# Reading a nanobody interface on a Bacillales nucleotidyltransferase

The target is a nucleotidyltransferase from Bacillales: MPLQMNDNERTAVRDLLQRIKAEFGVKRLLIFGSRARGEADQYSDIDLLVLTEKTRTIQDRYRLSDISADVSIAYGVALNCLYYNEDDWKSGESVNPRLKANIEREGIELEFQC

The starting binder is a nanobody, numbered sequentially along its chain: QWQLVESGGGLVQAGGSLRLSCTASGFTFSRALMGWYRQTAGNEREWVAWITGGGGTNYADSVKGRFTISRDNAKNTVYLQMNSLKPEDTAVYYCAAYRILVDTTEEDYYWGQGTPVTVSS

A model of the two together, with the target as the first chain:
């Protein structure tokens, strides 16, 4: 079965994206982890890679984590976000090489309007 | 918009092999989630395999170890190598591109016209 999110989970991801897209300049959004590998059940975390125009700072990580937590509580789902500047992700700057390789292989693109 | 054209179907003996191809246009193929489905008369389409833009694969239990999905991004082509074929593999095989749109509530599958595969005993 290809990756599926139920309606509530899709709405949660849409809400998250609406909250962060302009502020962080989100360019790409990918789902990875057990959901992308076909190893998940309905209670599995939703692991998201968020690639942005904005340079990654520690404050930005905390803010995105806070927004993710707010959305997770509001929808009763578990959203876990990894946040990287897209150019840093491409170059591998400050990115664990095994993590990058795994996400690039297994990740499934989530499309949206820019 | 998206166009998918399958080829490679035909008649084959049980235990034989067949390679299906699907050429895609009208979208960014290298990032697309691509898959194969099959359908027998009077039944819903059955998922067979999928492959991510980065080459991660997943298979239905009924085909694991016998079928291999692969892609050539330079040729905008996805393949299904079918080995150790059984009569129950007889179906029309459809290439699919699966679009996960966050902005809408609808899931969009883009389908080819299908290529028939017959496996005789």
């Amino acid at each position: 079965m290809p990756l599926q999110m139920n309606d509530n989970e899709r709405t949660a991801v849409r809400d998250l994206l609406q909250r962060i897209k302009a502020e962080f300049g989100v360019k790409r959004l990918l789902i990875f982890g057990s959901r992308a590998r076909g190893e998940a059940d309905q209670y599995s975390d939703i692991d998201l890679l968020v690639l942005t125009e904005k340079t990654r700072t520690i404050q930005d990580r905390y803010r995105l984590s806070d927004i993710s937590a707010d959305v997770s509580i509001a929808y009763g789902v578990a959203l876990n976000c990894l946040y990287y500047n897209e150019d840093d992700w491409k170059s591998g700057e400050s990115v664990n090489p095994r993590l990058k390789a795994n996400i690039e292989r297994e990740g499934i693109e989530l499309e949206f309007q820019c | 918009q998206w166009q998918l054209v399958e080829s490679g179907g035909g008649l084959v003996q049980a235990g034989g092999s067949l390679r299906l191809s699907c050429t895609a246009s009208g979208f960014t193929f290298s990032r697309a989630l691509m898959g194969w489905y099959r359908q027998t008369a009077g039944n819903e389409r059955e998922w067979v395999a999928w492959i991510t833009g980065g080459g991660g694969t997943n298979y239905a239990d009924s085909v694991k170890g016998r079928f291999t999905i692969s892609r050539d991004n330079a040729k905008n082509t996805v393949y299904l190598q079918m080995n150790s074929l059984k009569p129950e593999d007889t179906a029309v095989y459809y290439c699919a591109a699966y679009r996960i749109l966050v902005d809408t509530t609808e899931e969009d599958y883009y389908w080819g016209q299908g290529t028939p595969v017959t496996v005789s005993s």

All structures and outcomes here are computed rather than measured, so real binding may differ.

## CDR2 and the target backbone

The first variant is T52D/G56D/N58L. Binder T52 and G56 hydrogen-bond to the backbone of target R105, and N58 to that of target R37. With these changes installed, the binder is predicted to be far inferior. No reliable complex emerges; perhaps two carboxylates are poor partners for backbone carbonyls.

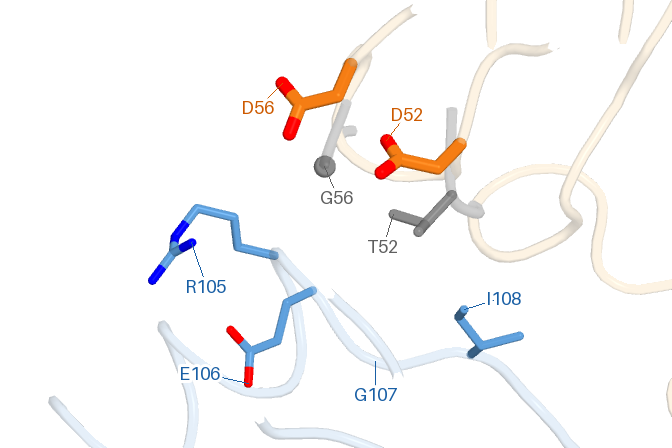
T52D/G56D near target R105 and E106, with old side chains gray, new ones orange and target residues blue. Throughout, dashed lines are the polar contacts of just the one model drawn; the text follows the consensus of the predictions, so the two can differ.

W50F/G54T/G55D alters a tryptophan resting on target P2, L3 and I108, and two glycines that graze target R105. Binding is likely much looser than in the starting design. The binder's placement becomes uncertain, possibly because a smaller ring covers less surface or the loop needs its glycines to turn.

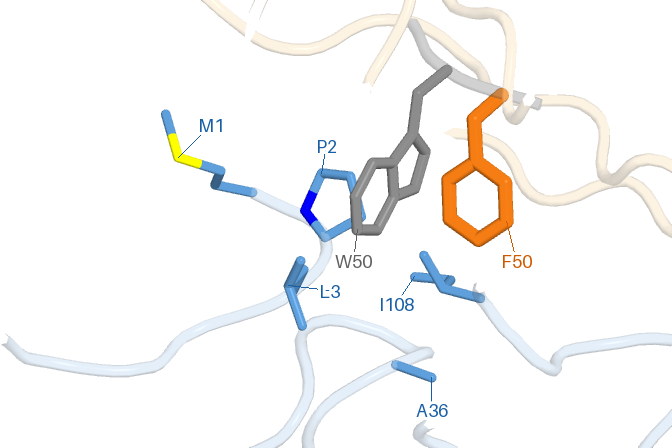
W50F beside target P2, L3 and I108.

T52N/T105E replaces the threonine bonded to target R105 and another that brushes target R10 and R14. The pair makes predicted binding weaker. N52 bonds to more target backbone and E105 pairs with target R14, but binder G56 loses its hydrogen bond and W47 leaves target M1 and P2. Those losses may outweigh the new polar contacts.

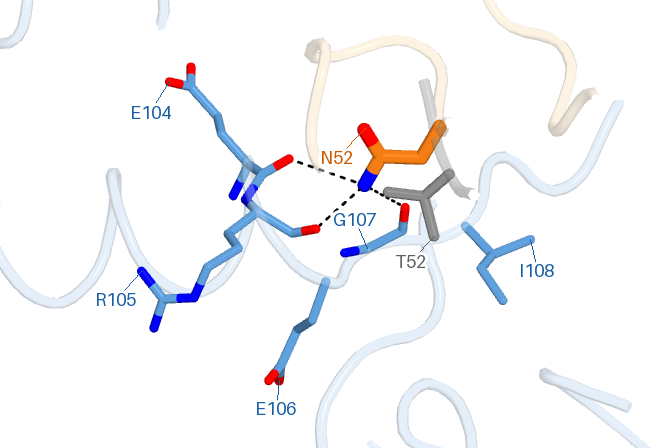
T52N beside target E104, R105 and G107.

## Across the three binder loops

G56L/V102I/E107R changes the glycine bonded to target R105, a valine against target V13, R14, L17 and L110, and a glutamate paired with target R10. Applied to the running best, still the starting design, it favors binding in the model. L56 now lies against target R37, R105 and E106, I102 reaches target F112, and R107 has no stable partner. Added packing plausibly helps, though no single change can take the credit. This becomes the running best.

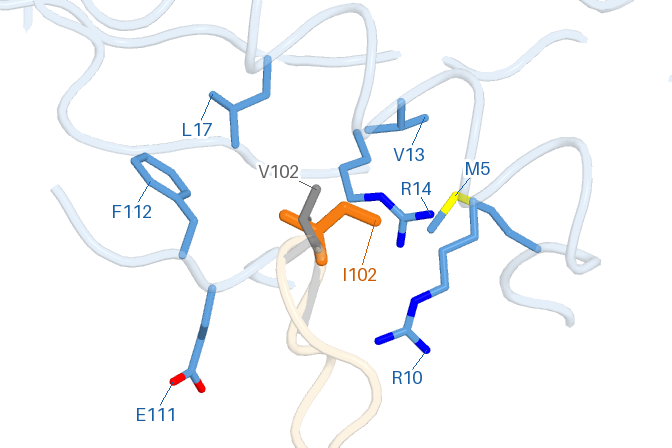
V102I among target R10, V13 and F112.

N58D/I102R replaces an asparagine skimming target R37 and the isoleucine nestled against target V13, L110 and F112. If you make these changes, expected binding drops sharply. There is no trustworthy pose to inspect, but burying arginine in that greasy patch is probably costly.

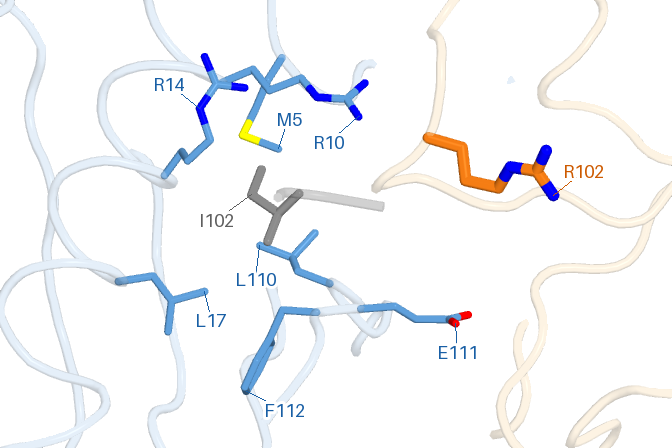
I102R laid onto the earlier design's pose, near target L17, L110 and F112.

In R31Q/I100K, the old arginine sits against like-charged target R28, while the isoleucine touches target L110 and pairs backbones with target E111. The result is a far poorer predicted binder, with no dependable placement. Lysine on a hydrophobic surface is a reasonable suspect.

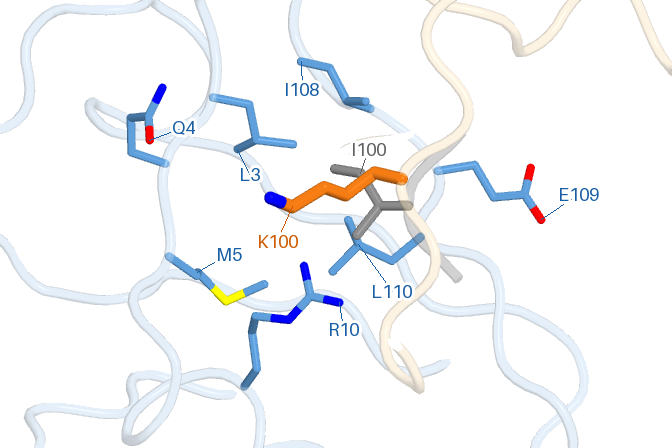
I100K near target L3 and L110.

T52A/G54A/Y98F alters the threonine bonded to target R105, a glycine grazing target E104 and R105, and a tyrosine on target M1. This variant likely binds far more loosely than the running best. The model settles on no clear complex, so blaming the lost T52 hydroxyl is only a guess.

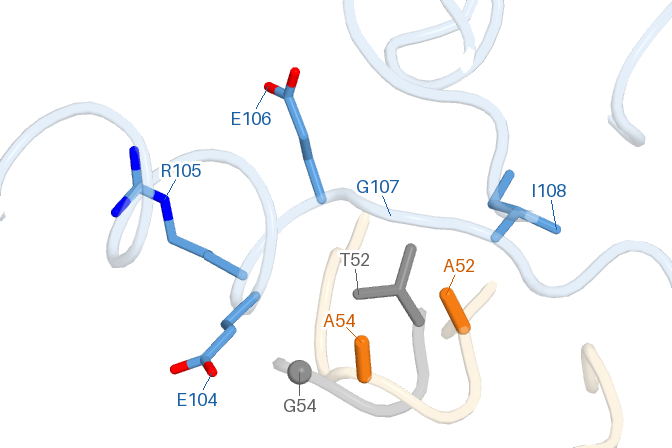
T52A/G54A beside target E104 through I108.

## CDR3 and CDR1 around target E111

L101D replaces a leucine that leans on target E111 and bonds through its backbone to target R10. It makes predicted binding about the same, and is not kept. D101 still touches target E111, although the R10 bond and binder R99's salt bridge to E111 disappear. Leucine itself seems dispensable here.

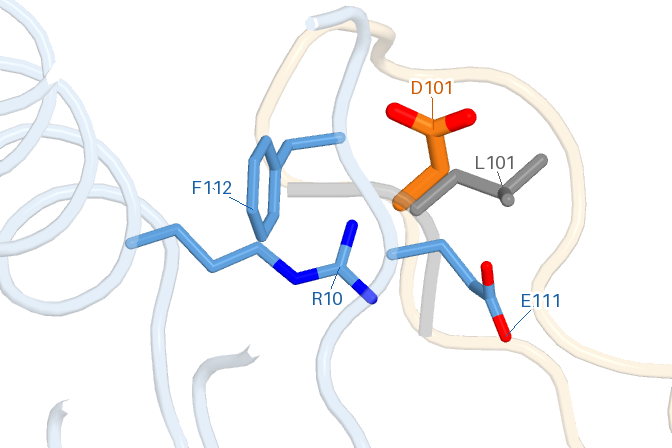
L101D near target R10, E111 and F112.

R31N/R99E/T104E changes residues that meet target R28, E111 and R10, respectively. Applied to the running best, it strongly disfavors modelled binding. N31 makes only glancing contact, E99 has no stable partner, and the backbone of binder E104 bonds to target R14 instead. Repulsion between E99 and target E111 may contribute.

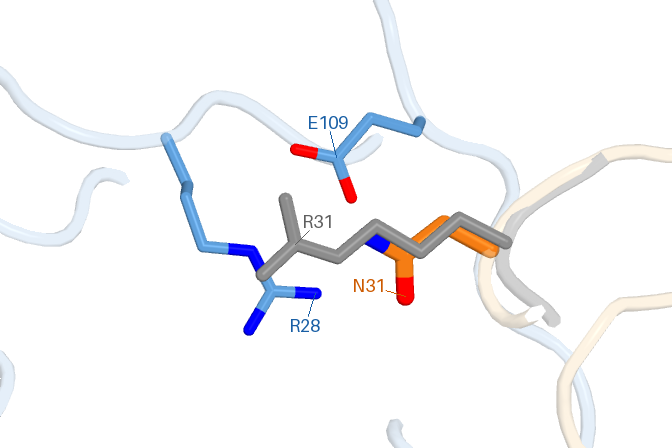
R31N near target R28 and E109.

A32S/R99T replaces an alanine with no lasting contact and the arginine paired with target E111. If you make both changes, predicted binding falls steeply. Neither new residue engages the target, and binder L101 slips off E111. Since L101D loses the salt bridge at little cost, R99 may also matter for packing or loop shape.

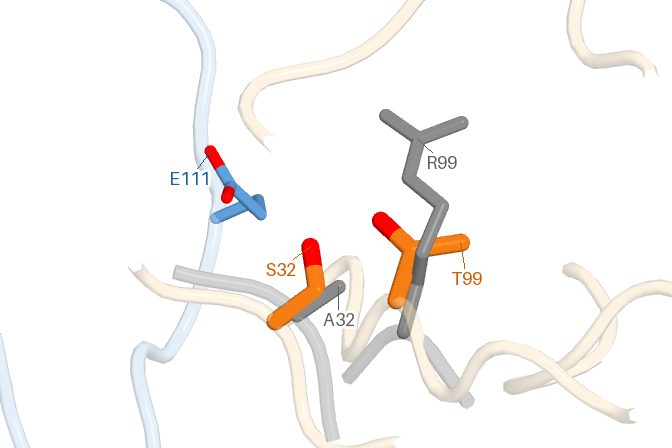
A32S/R99T with target E111.

## CDR2 and CDR3 against the target helices

L56G/I102V/D108N restores two starting residues, giving up the leucine on target R37, R105 and E106 and the isoleucine on target F112, and neutralizes an aspartate paired with target R10. With these installed, the binder is expected to be far inferior. G56 regains its backbone bond, but V102 misses F112 and N108 has no partner. Lost packing and lost charge pairing could both matter.

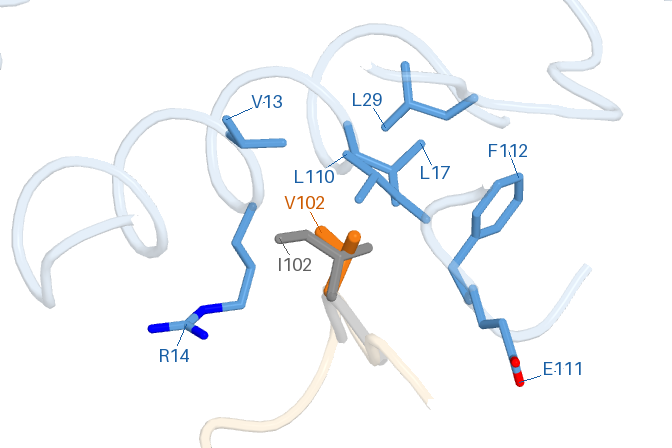
I102V among target V13, L17, L110 and F112.

L56E/I100V/I102N changes that same leucine and both isoleucines that touch target L110. Binding is likely much looser than in the running best. No credible pose results, plausibly because so much nonpolar surface is removed at once.

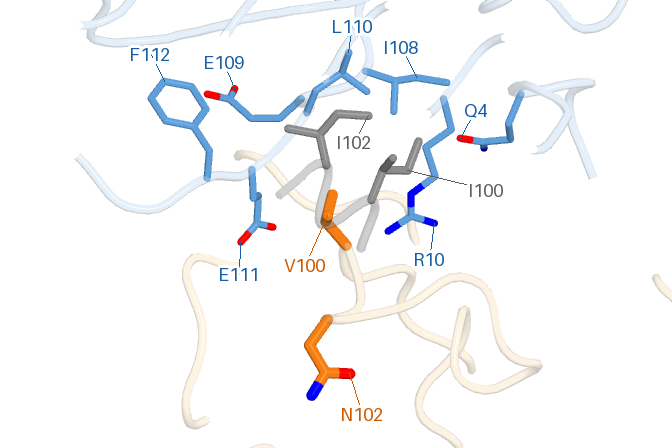
I100V/I102N laid onto the earlier design's pose, near target L110, E111 and F112.

N58F/T105L replaces an asparagine that just reaches target R37 and a threonine with no lasting contact. The pair makes predicted binding stronger and is carried forward. F58 rests on target P2 and R37, and L105 on target R10, T11 and R14, while binder W50 and L56 let go of R37. Arginine's long side chain offers nonpolar surface, which both new residues probably exploit.

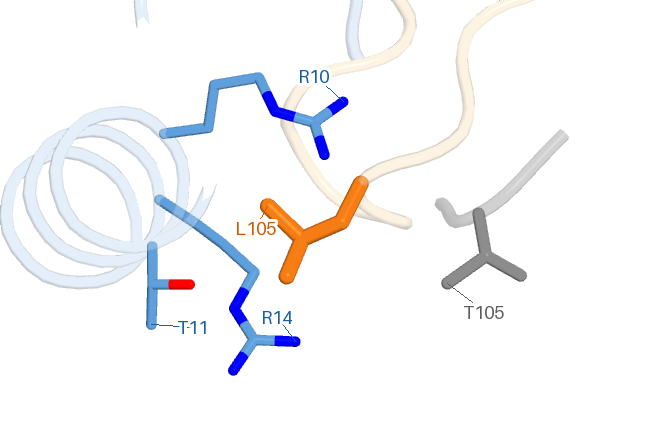
T105L beside target R10, T11 and R14.

## The charged surfaces near target R28 and R10

R31N, now alone, removes the arginine lying against target R28 and E109. Applied to the running best, it favors computed binding and is kept. N31 fits against target E109 and E111, and binder L33 gains target I108. Relief of repulsion from R28 is the likely reason, which suggests that the companion changes sank R31N/R99E/T104E.

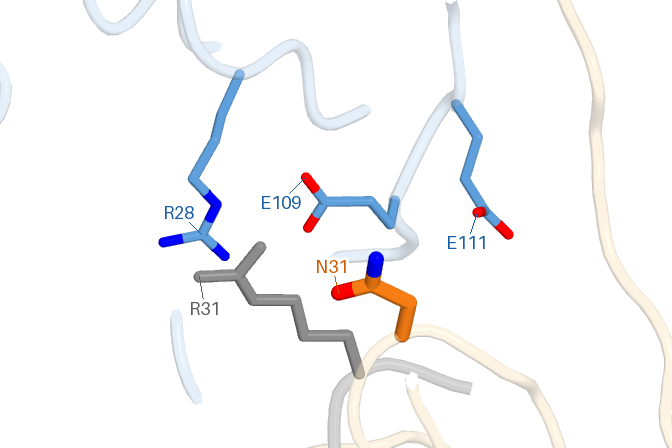
R31N with target R28, E109 and E111.

N31T/L101P/R107E alters that asparagine, the leucine on target E111, and an arginine that now bonds to target M5's backbone and lies along target R10. If you make these changes, expected binding goes far down. T31 hydrogen-bonds to target E109, but P101 and E107 hardly reach the target. Proline may distort the loop, and the lost M5 bond may add to the cost.

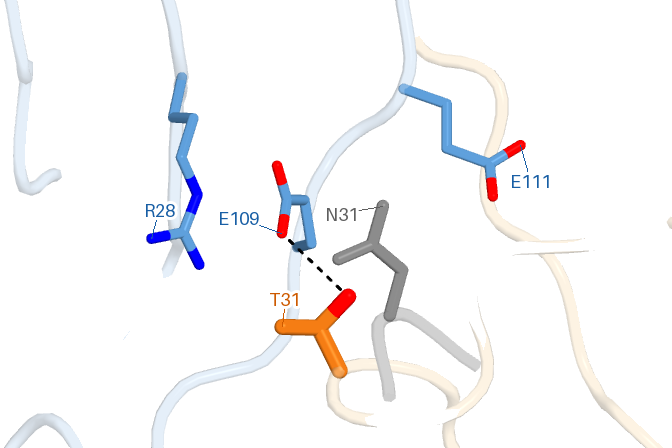
N31T near target R28, E109 and E111.

R107Y changes only that arginine by target M5 and R10. With tyrosine installed, the binder is predicted to be far inferior. Y107 still touches R10 and removes a like-charge pairing, but makes no bond to M5. That bond apparently outweighs the repulsion.

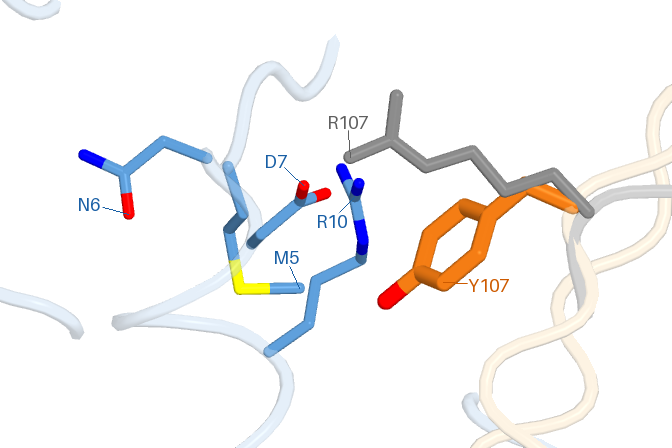
R107Y near target M5, D7 and R10.

## Close packing around target R105 and L110

G54R puts a long side chain where glycine skims target E104 and R105. This variant likely binds far more loosely than the running best. R54 forms salt bridges with target E104 and E109, yet approaches target R28, while binder T52 and L56 lose their hold on R105. The new contacts seem to displace more valuable ones.

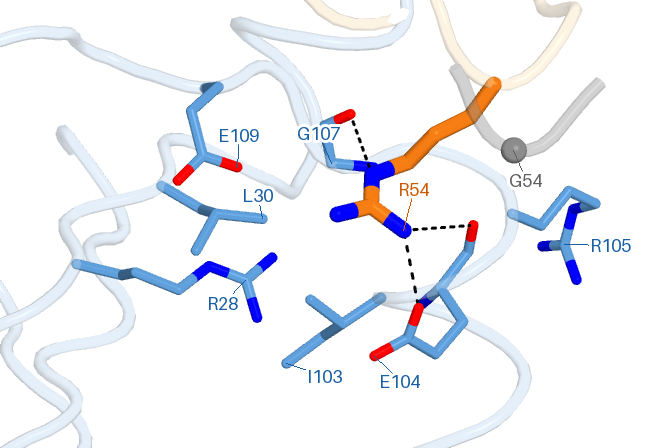
G54R among target R28, E104, R105 and E109.

L56I/I102L swaps isomers at the leucine on target R105 and E106 and the isoleucine on target V13, L110 and F112. The swap makes modelled binding much weaker. I56 loses R105, L102 loses F112, and binder T52 loses its hydrogen bond. With size and greasiness unchanged, branching probably decides the fit.

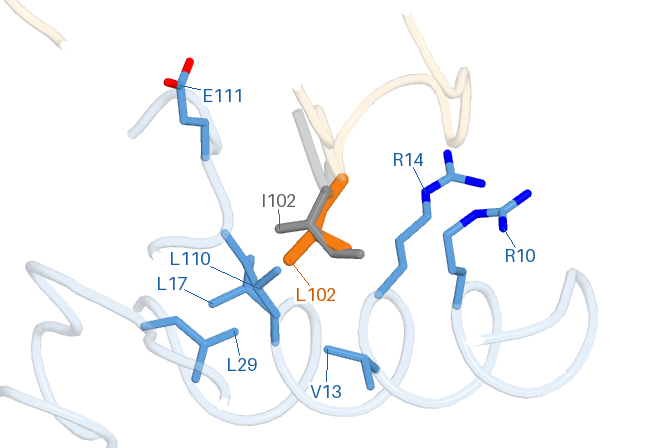
I102L among target V13, L17 and L110.

## What this target wants

The overall best carries R31N/G56L/N58F/V102I/T105L/E107R and is predicted to bind far better than the start, with a confidently modelled interface: QWQLVESGGGLVQAGGSLRLSCTASGFTFSNALMGWYRQTAGNEREWVAWITGGGLTFYADSVKGRFTISRDNAKNTVYLQMNSLKPEDTAVYYCAAYRILIDTLERDYYWGQGTPVTVSS

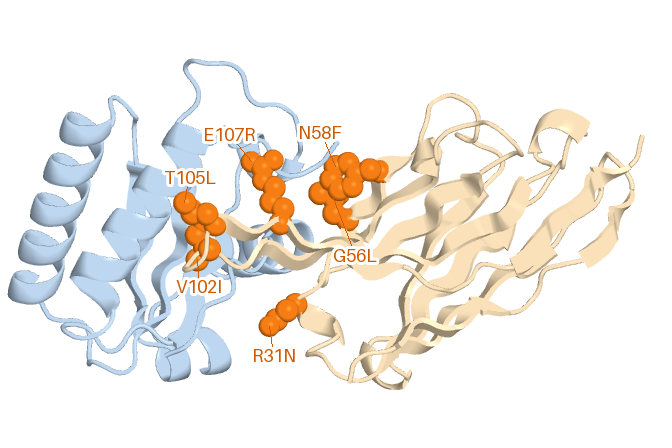
The whole final complex, with the target pale blue, the binder pale orange and side chains that differ from the start as orange spheres.

The predictions favor a CDR3 that pairs backbones with target E111 through binder I100 and I102, whose branched hydrophobic side chains cover target L3, V13, L110 and F112. Around them, they favor arginine at binder 99 facing target E111, arginine at 107 reaching target M5, and leucine at 105 across target R10 and R14. Binder position 101 tolerates aspartate.

Elsewhere, they favor binder W50 and F58 as aromatic cover for target P2, T52 and L56 holding target R105, and a neutral asparagine at binder 31. Many of these preferences come from combined changes and remain inferences.

They disfavor arginine near target R28, bulk at binder 54, charged or polar side chains at binder 100 and 102, and new salt bridges bought at the expense of CDR2's existing hydrogen bonds to the target backbone.